Engineer: What surface of the target does the binder cover?

Analyst: A largely helical, highly charged face of a ferritin/DPS domain-containing protein from Bacilli, along with a neighbouring loop. Two helices of a 75-residue minibinder lie across it. All structures and outcomes here are computed rather than measured, so every effect on binding is a prediction.

Engineer: The target sequence is MAQDKKQVVEDLNLQLSNFTVLWTKIHNYHWYVKGHNFFALHEKFEELYNKVAVYVDEIAERALALEGNPVGKMSEVLEVSSIEEAEYGISAEKMVAQLATDFETVVKELKVAQGNAEEAGDDRSADMFIEIATELEHNIWMLKAYIG

The starting binder is SDDDEEVFERRVEQIERVIEEARREGDPRDAKVFLRILRRFAARIGRKYRKDPKNRAYAEIYARALAILRRFERQ

Structure prediction before any mutation:
């Protein structure tokens, strides 16, 4: 596999792992959120983990299309991921703030991945990274608006 | 296999640039986040080095990651 293609596959596997952690993390928040905003947050977290599930599938399939090997074990996911798992016993506001921070981290990593894909001449991977980053930026704005 | 040392070296360099940008012109909290990310990535490199100690590239990449951590965690 060419060096630039290996870099794109590594970038895909980083985000595959991050979104796999986030899928579980957002489910944790969906289950455990309490307080005055329960109905809105319960629904919003469900919307977000459903979107994350789409990203996981798209990223894994892109890695396969590049003849790479998508991360497919939870132990590997936890080793590769730059996103921390959920903590129990935190407030709704902290859940939202942590999720906004996690999405910001992913957006910064996607900007790097976009550049690597462009250097590789891999416009389709670059377009995928741009689209996901754009959608995450919209969600970051909404999460931050909730916090005030 | 996925033992491409150049990929790991490039990732270390890119994380360093994100940290530098965050400290110079960005939000210092971003630097903290990416220092933690680098620490985790260094641990991953260290494990690859221990499984293949004859591969000096992993040793060099690991040492570089640790040097970056020391430099920025003291500032």
């Amino acid at each position: 596999m060419a060096q630039d293609k290996k870099q794109v596959v590594e970038d895909l596997n980083l985000q595959l792992s991050n979104f796999t952690v986030l899928w579980t993390k957002i489910h944790n928040y969906h289950w455990y959120v309490k307080g005055h905003n329960f109905f809105a947050l319960h629904e919003k977290f469900e919307e977000l983990y459903n979107k994350v599930a789409v990203y996981v599938d798209e990223i894994a399939e892109r890695a396969l299309a590049l003849e790479g090997n998508p991360v497919g074990k939870m132990s590997e996911v936890l080793e590769v991921s730059s996103i921390e798992e959920a903590e129990y016993g935190i407030s709704a506001e902290k859940m939202v703030a942590q999720l906004a921070t996690d999405f910001e981290t992913v957006v910064k990593e996607l900007k790097v991945a976009q550049g690597n894909a462009e250097e590789a001449g891999d416009d389709r991977s670059a377009d995928m990274f741009i689209e996901i980053a754009t959608e995450l930026e919209h969600n970051i704005w909404m999460l931050k608006a909730y916090i005030g | 296999s996925d033992d491409d040392e150049e990929v790991f070296e490039r990732r270390v360099e890119q994380i360093e640039r994100v940290i530098e940008e965050a400290r110079r012109e960005g939000d210092p909290r971003d630097a903290k986040v990416f220092l933690r990310i680098l620490r985790r990535f260094a641990a991953r490199i260290g494990r690859k080095y221990r499984k293949d100690p004859k591969n000096r590239a992993y040793a060099e990449i690991y040492a570089r990651a640790l040097a970056i951590l020391r430099r920025f965690e003291r500032q």

The first candidate carries V33I, in the binder's second helix. What happens?

Analyst: It is predicted to stabilize the complex and becomes the working design. Valine rests against target T105, while the longer isoleucine reaches K108. Nearby, binder F34 trades target E109 for V112, binder I37 moves from S82 to T105 and E109, and binder R36 loses its salt bridge to E84. The gain may come from this wider repacking.

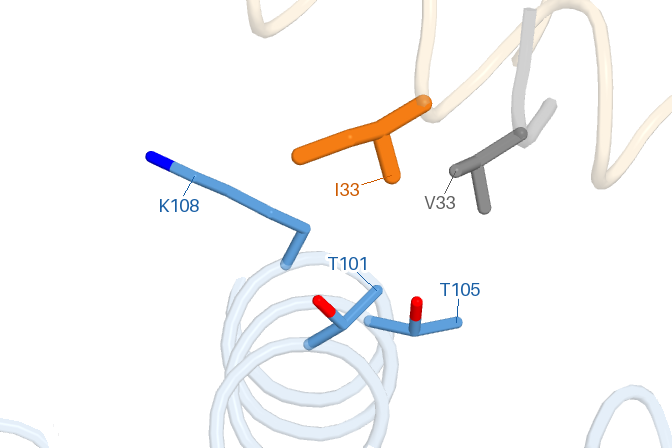
V33I beside target T101, T105 and K108, with the old side chain gray, the new one orange and target residues blue. In every panel, a dashed line is a polar contact in that particular model; a bond that most other predictions lack is treated as absent in the text.

Engineer: And E6L, in the first helix?

Analyst: The modelled interaction is essentially unchanged, so E6 stays. Both side chains lean on target Q3, which suggests that this contact does not depend on charge.

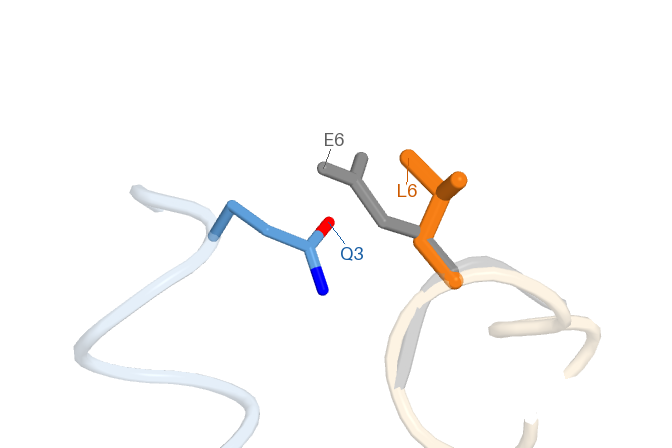
E6L beside target Q3.

Engineer: How about F34W with R36H?

Analyst: The calculation favors the pair, and both enter the working design. Tryptophan keeps phenylalanine's contacts with target K108 and V112, offering them a broader ring. R36, by now hydrogen-bonded to target T105, gives way to a histidine that bonds to the S82 backbone and touches E84. Binder R29 gains a hydrogen bond to target T101, and binder R47 swaps its E79 salt bridge for a backbone hydrogen bond. Neither substitution can be credited alone.

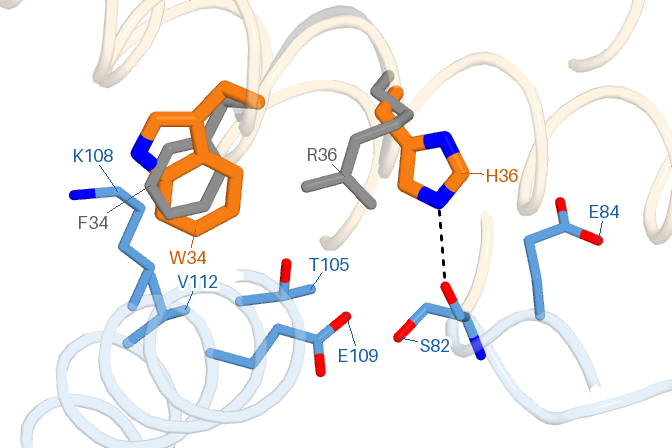
F34W and R36H with target S82, E84, T105, K108, E109 and V112.

Engineer: What does R44A do, further along the second helix?

Analyst: It is predicted to destabilize the complex severely, so R44 stays. Arginine forms a salt bridge with target E10 and lies against V80, whereas alanine only grazes E79. Charge pairing and packing disappear together, and either loss could matter.

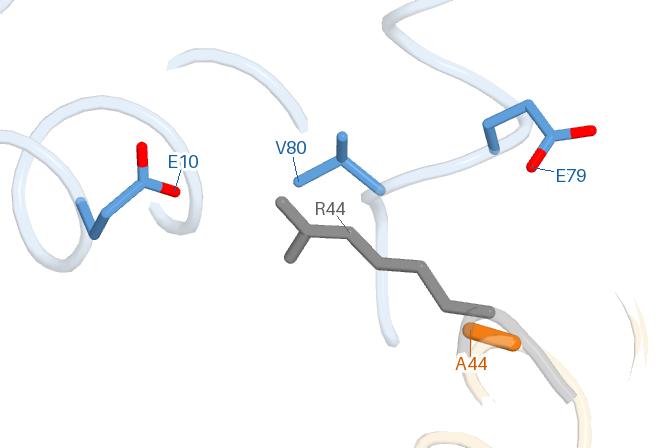
R44A near target E10, E79 and V80.

Engineer: What about V7K with I33W?

Analyst: The calculation strongly disfavors them, and both are dropped. Binder V7 sits among target K6, Q7 and E10, and binder I33 against T105 and K108. The candidate has no reliably placed complex, so its new contacts are unknown. Lysine might repel K6, or tryptophan might be too bulky, but those are guesses.

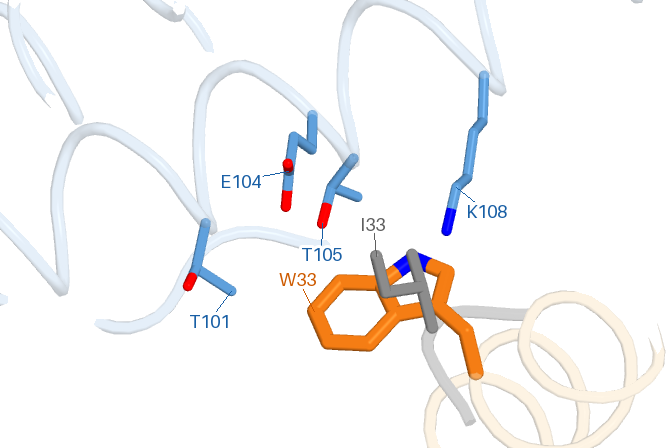
I33W with target T101, E104, T105 and K108.

Engineer: And R29H, early in the second helix?

Analyst: The predicted effect is negligible, and R29 remains. Arginine hydrogen-bonds to target T101 and pairs with E104, but also sits near the positive K144. Histidine keeps just a hydrogen bond to E104. Lost attraction and relieved repulsion may cancel.

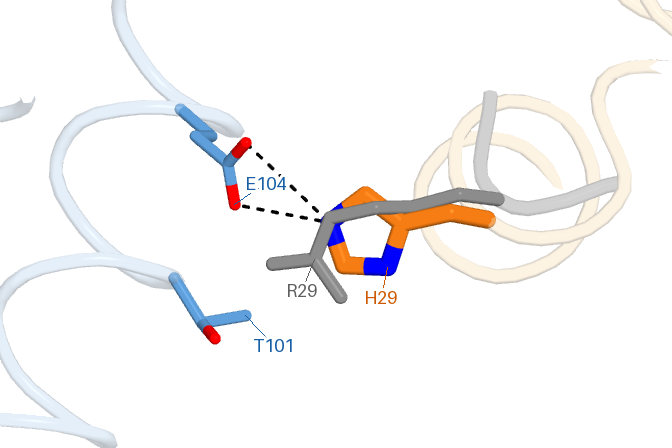
R29H beside target T101 and E104.

Engineer: How does R11T fare, in the first helix?

Analyst: The modelled interaction gets weaker, so the working design keeps R11. That arginine forms a salt bridge with target D11, while the short, neutral threonine merely brushes Q7. Binder R10 also loses contact with Q7. Reach and positive charge both seem useful here.

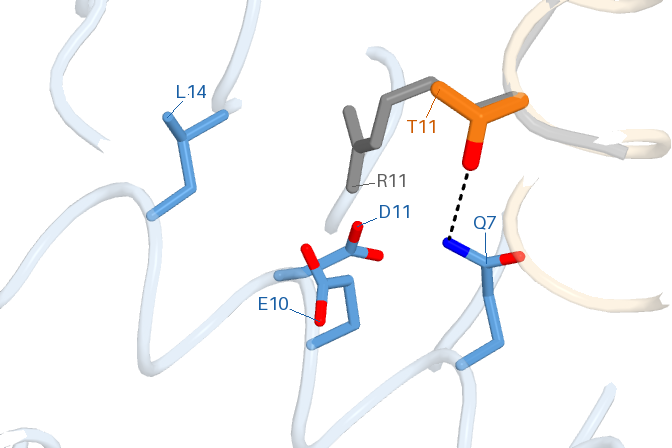
R11T near target Q7, E10, D11 and L14.

Engineer: What comes of A31L, in the second helix?

Analyst: It is predicted to stabilize the complex and is carried forward. Neither alanine nor leucine touches the target consistently, so the contacts do not explain this. Leucine might improve the binder's internal packing.

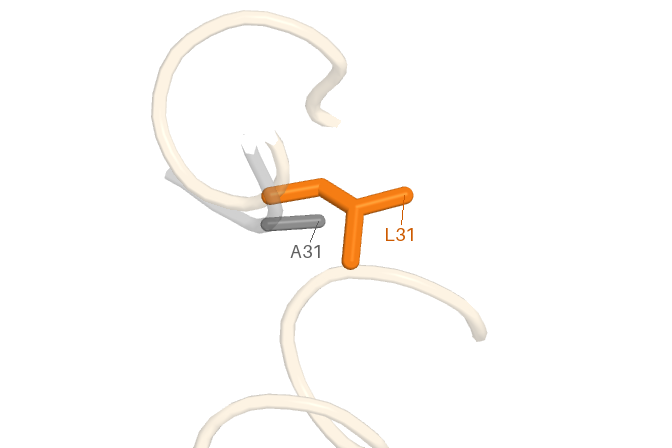
A31L, with no target residue close enough to be drawn.

Engineer: Suppose a candidate combines I33Q and R44W?

Analyst: The modelled interaction becomes much weaker, and neither is kept. Isoleucine nestles against target E104, T105 and K108; glutamine hydrogen-bonds to E104 and K108 but leaves T105. Tryptophan touches target E79 and V80 without arginine's E10 salt bridge. Binder D30 also stops packing against K108, and binder H36 loses S82 and E84. The new hydrogen bonds apparently fail to compensate, though either substitution could be responsible.

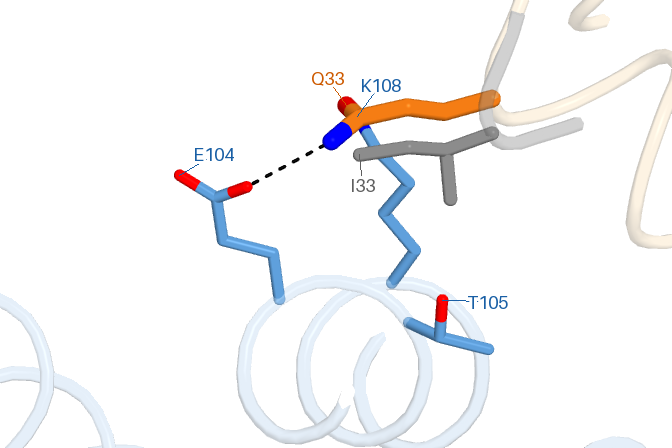
I33Q with target E104, T105 and K108.

Engineer: And V7I with K54G?

Analyst: The calculation is indifferent, so the working design stands. Isoleucine keeps valine's packing with target K6, Q7 and E10, although the backbone hydrogen bond to Q7 goes, as does binder R10's contact with Q7. Position 54, in a binder loop, has no lasting target contact as either residue.

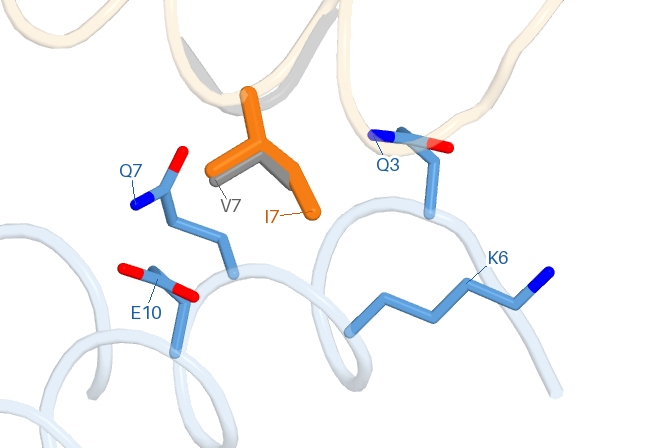
V7I among target Q3, K6, Q7 and E10.

Engineer: What does the charge reversal D3K do?

Analyst: Predicted stability hardly moves, and D3 stays. Aspartate pairs with target K6, while lysine only skims Q3 and K6, and binder E6 loses Q3. However, binder D4 takes over the salt bridge and the backbone of binder D2 bonds to K6. The acidic neighbours seem to cover the loss.

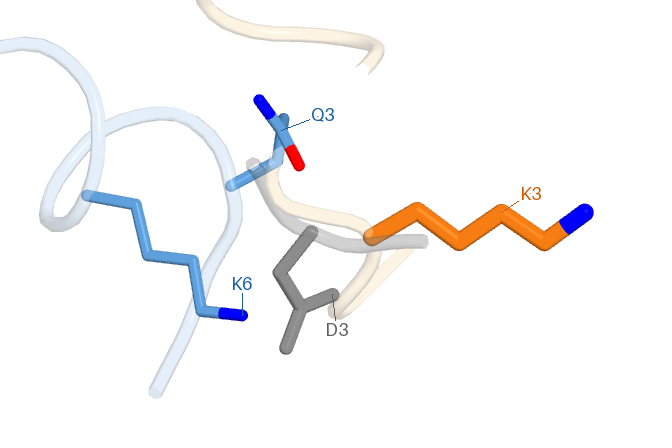
D3K near target Q3 and K6.

Engineer: How about R10K with R44F?

Analyst: The modelled interaction is about as strong as before, and neither is adopted. Lysine preserves arginine's contact with target Q7 and its salt bridge to E119, adding a hydrogen bond to N116. Phenylalanine gives up the E10 salt bridge but still covers V80.

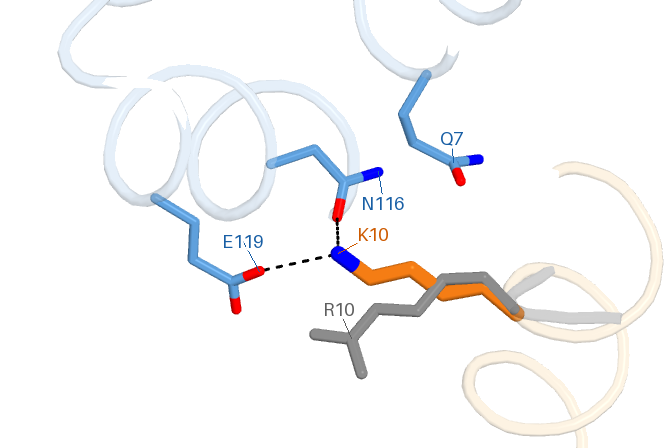
R10K with target Q7, N116 and E119.

Engineer: And R44F with K51R?

Analyst: This pair is neither favored nor disfavored, leaving the working design intact. Phenylalanine again keeps target V80 and loses E10, while R51 makes a salt bridge to E79 that K51 lacks. Set against alanine, the phenylalanine candidates suggest that covering V80 matters more than charge. Still, each has a partner substitution that might compensate, and V80 contact does not rescue the I33Q and R44W candidate.

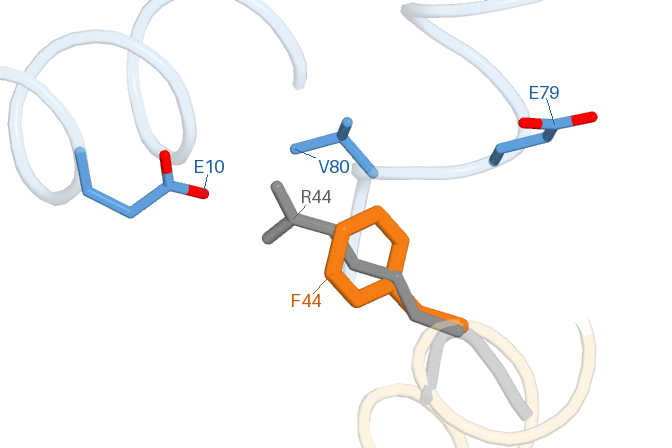
R44F near target E10, E79 and V80.

Engineer: What does R29H do now that L31 is present?

Analyst: Again there is no appreciable predicted change, so R29 stays. Histidine touches and hydrogen-bonds to target E104, shedding the salt bridge, the T101 bond and the closeness to K144. The same trade-off may apply.

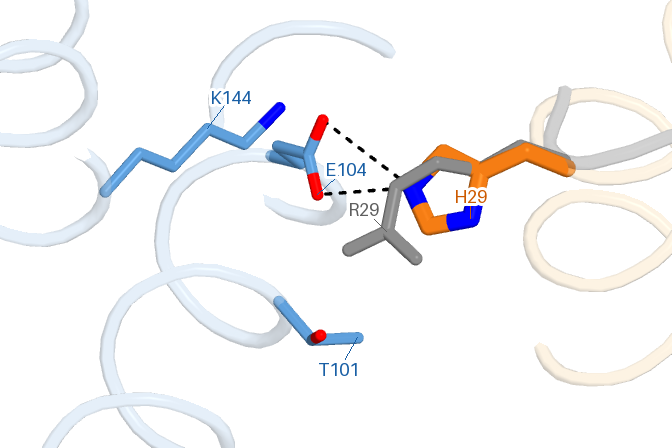
R29H with target T101, E104 and K144.

Engineer: And D3E?

Analyst: The modelled interaction holds steady, and D3 is retained. Glutamate reproduces aspartate's packing and salt bridge with target K6, so the extra length appears unimportant.

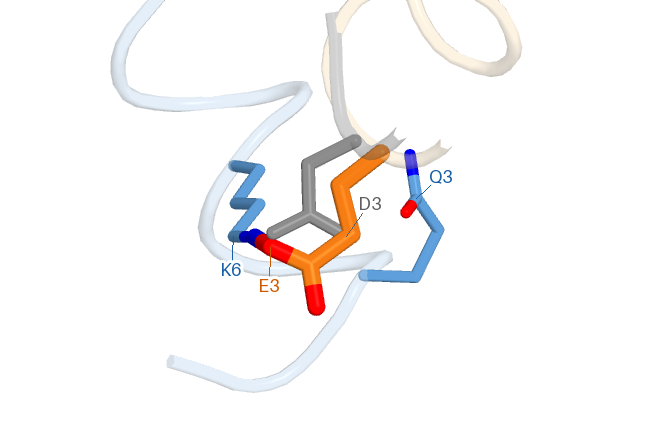
D3E beside target Q3 and K6.

Engineer: What about V7I alone?

Analyst: The calculation shows no real preference, so V7 remains. Isoleucine meets the same target K6, Q7 and E10 without the backbone hydrogen bond to Q7. Either branched side chain seems to fit.

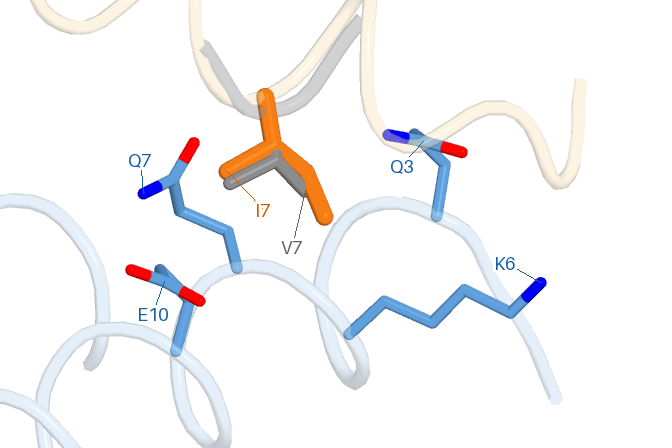
V7I with target Q3, K6, Q7 and E10.

Engineer: Which design comes out best overall?

Analyst: The one carrying A31L, V33I, F34W and R36H. It is strongly favored over the start, with a confidently predicted interface. Its sequence is SDDDEEVFERRVEQIERVIEEARREGDPRDLKIWLHILRRFAARIGRKYRKDPKNRAYAEIYARALAILRRFERQ

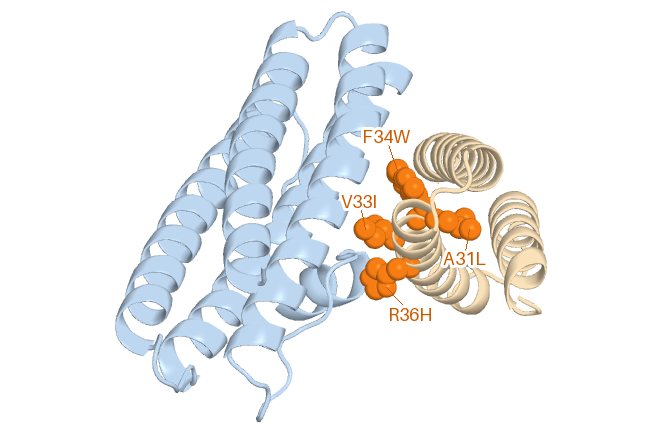
The whole final complex, with the target pale blue, the binder pale orange and side chains that differ from the start as orange spheres.

Engineer: So what does this target want from a binder?

Analyst: The predictions favor nonpolar packing framed by polar contacts. In the binder's second helix, I33, W34 and I37 cover target T105, K108, E109 and V112, while H36, R40 and R47 hydrogen-bond to the backbone around target L78 to S82. W34 and H36 are supported only as a pair, and leucine is favored at 31 without steady target contact. Position 44 appears to need a sizeable side chain over target V80, either arginine or, in the combinations tried, phenylalanine.

In the first helix, the predictions favor arginine at 11 facing target D11, and accept valine or isoleucine at 7 and a positive residue at 10 facing target E119. Binder positions 3, 6 and 29 look tolerant. The calculation argues against shortening R11 or R44, and against V7K with I33W or I33Q with R44W, though the blame within those pairs is unresolved.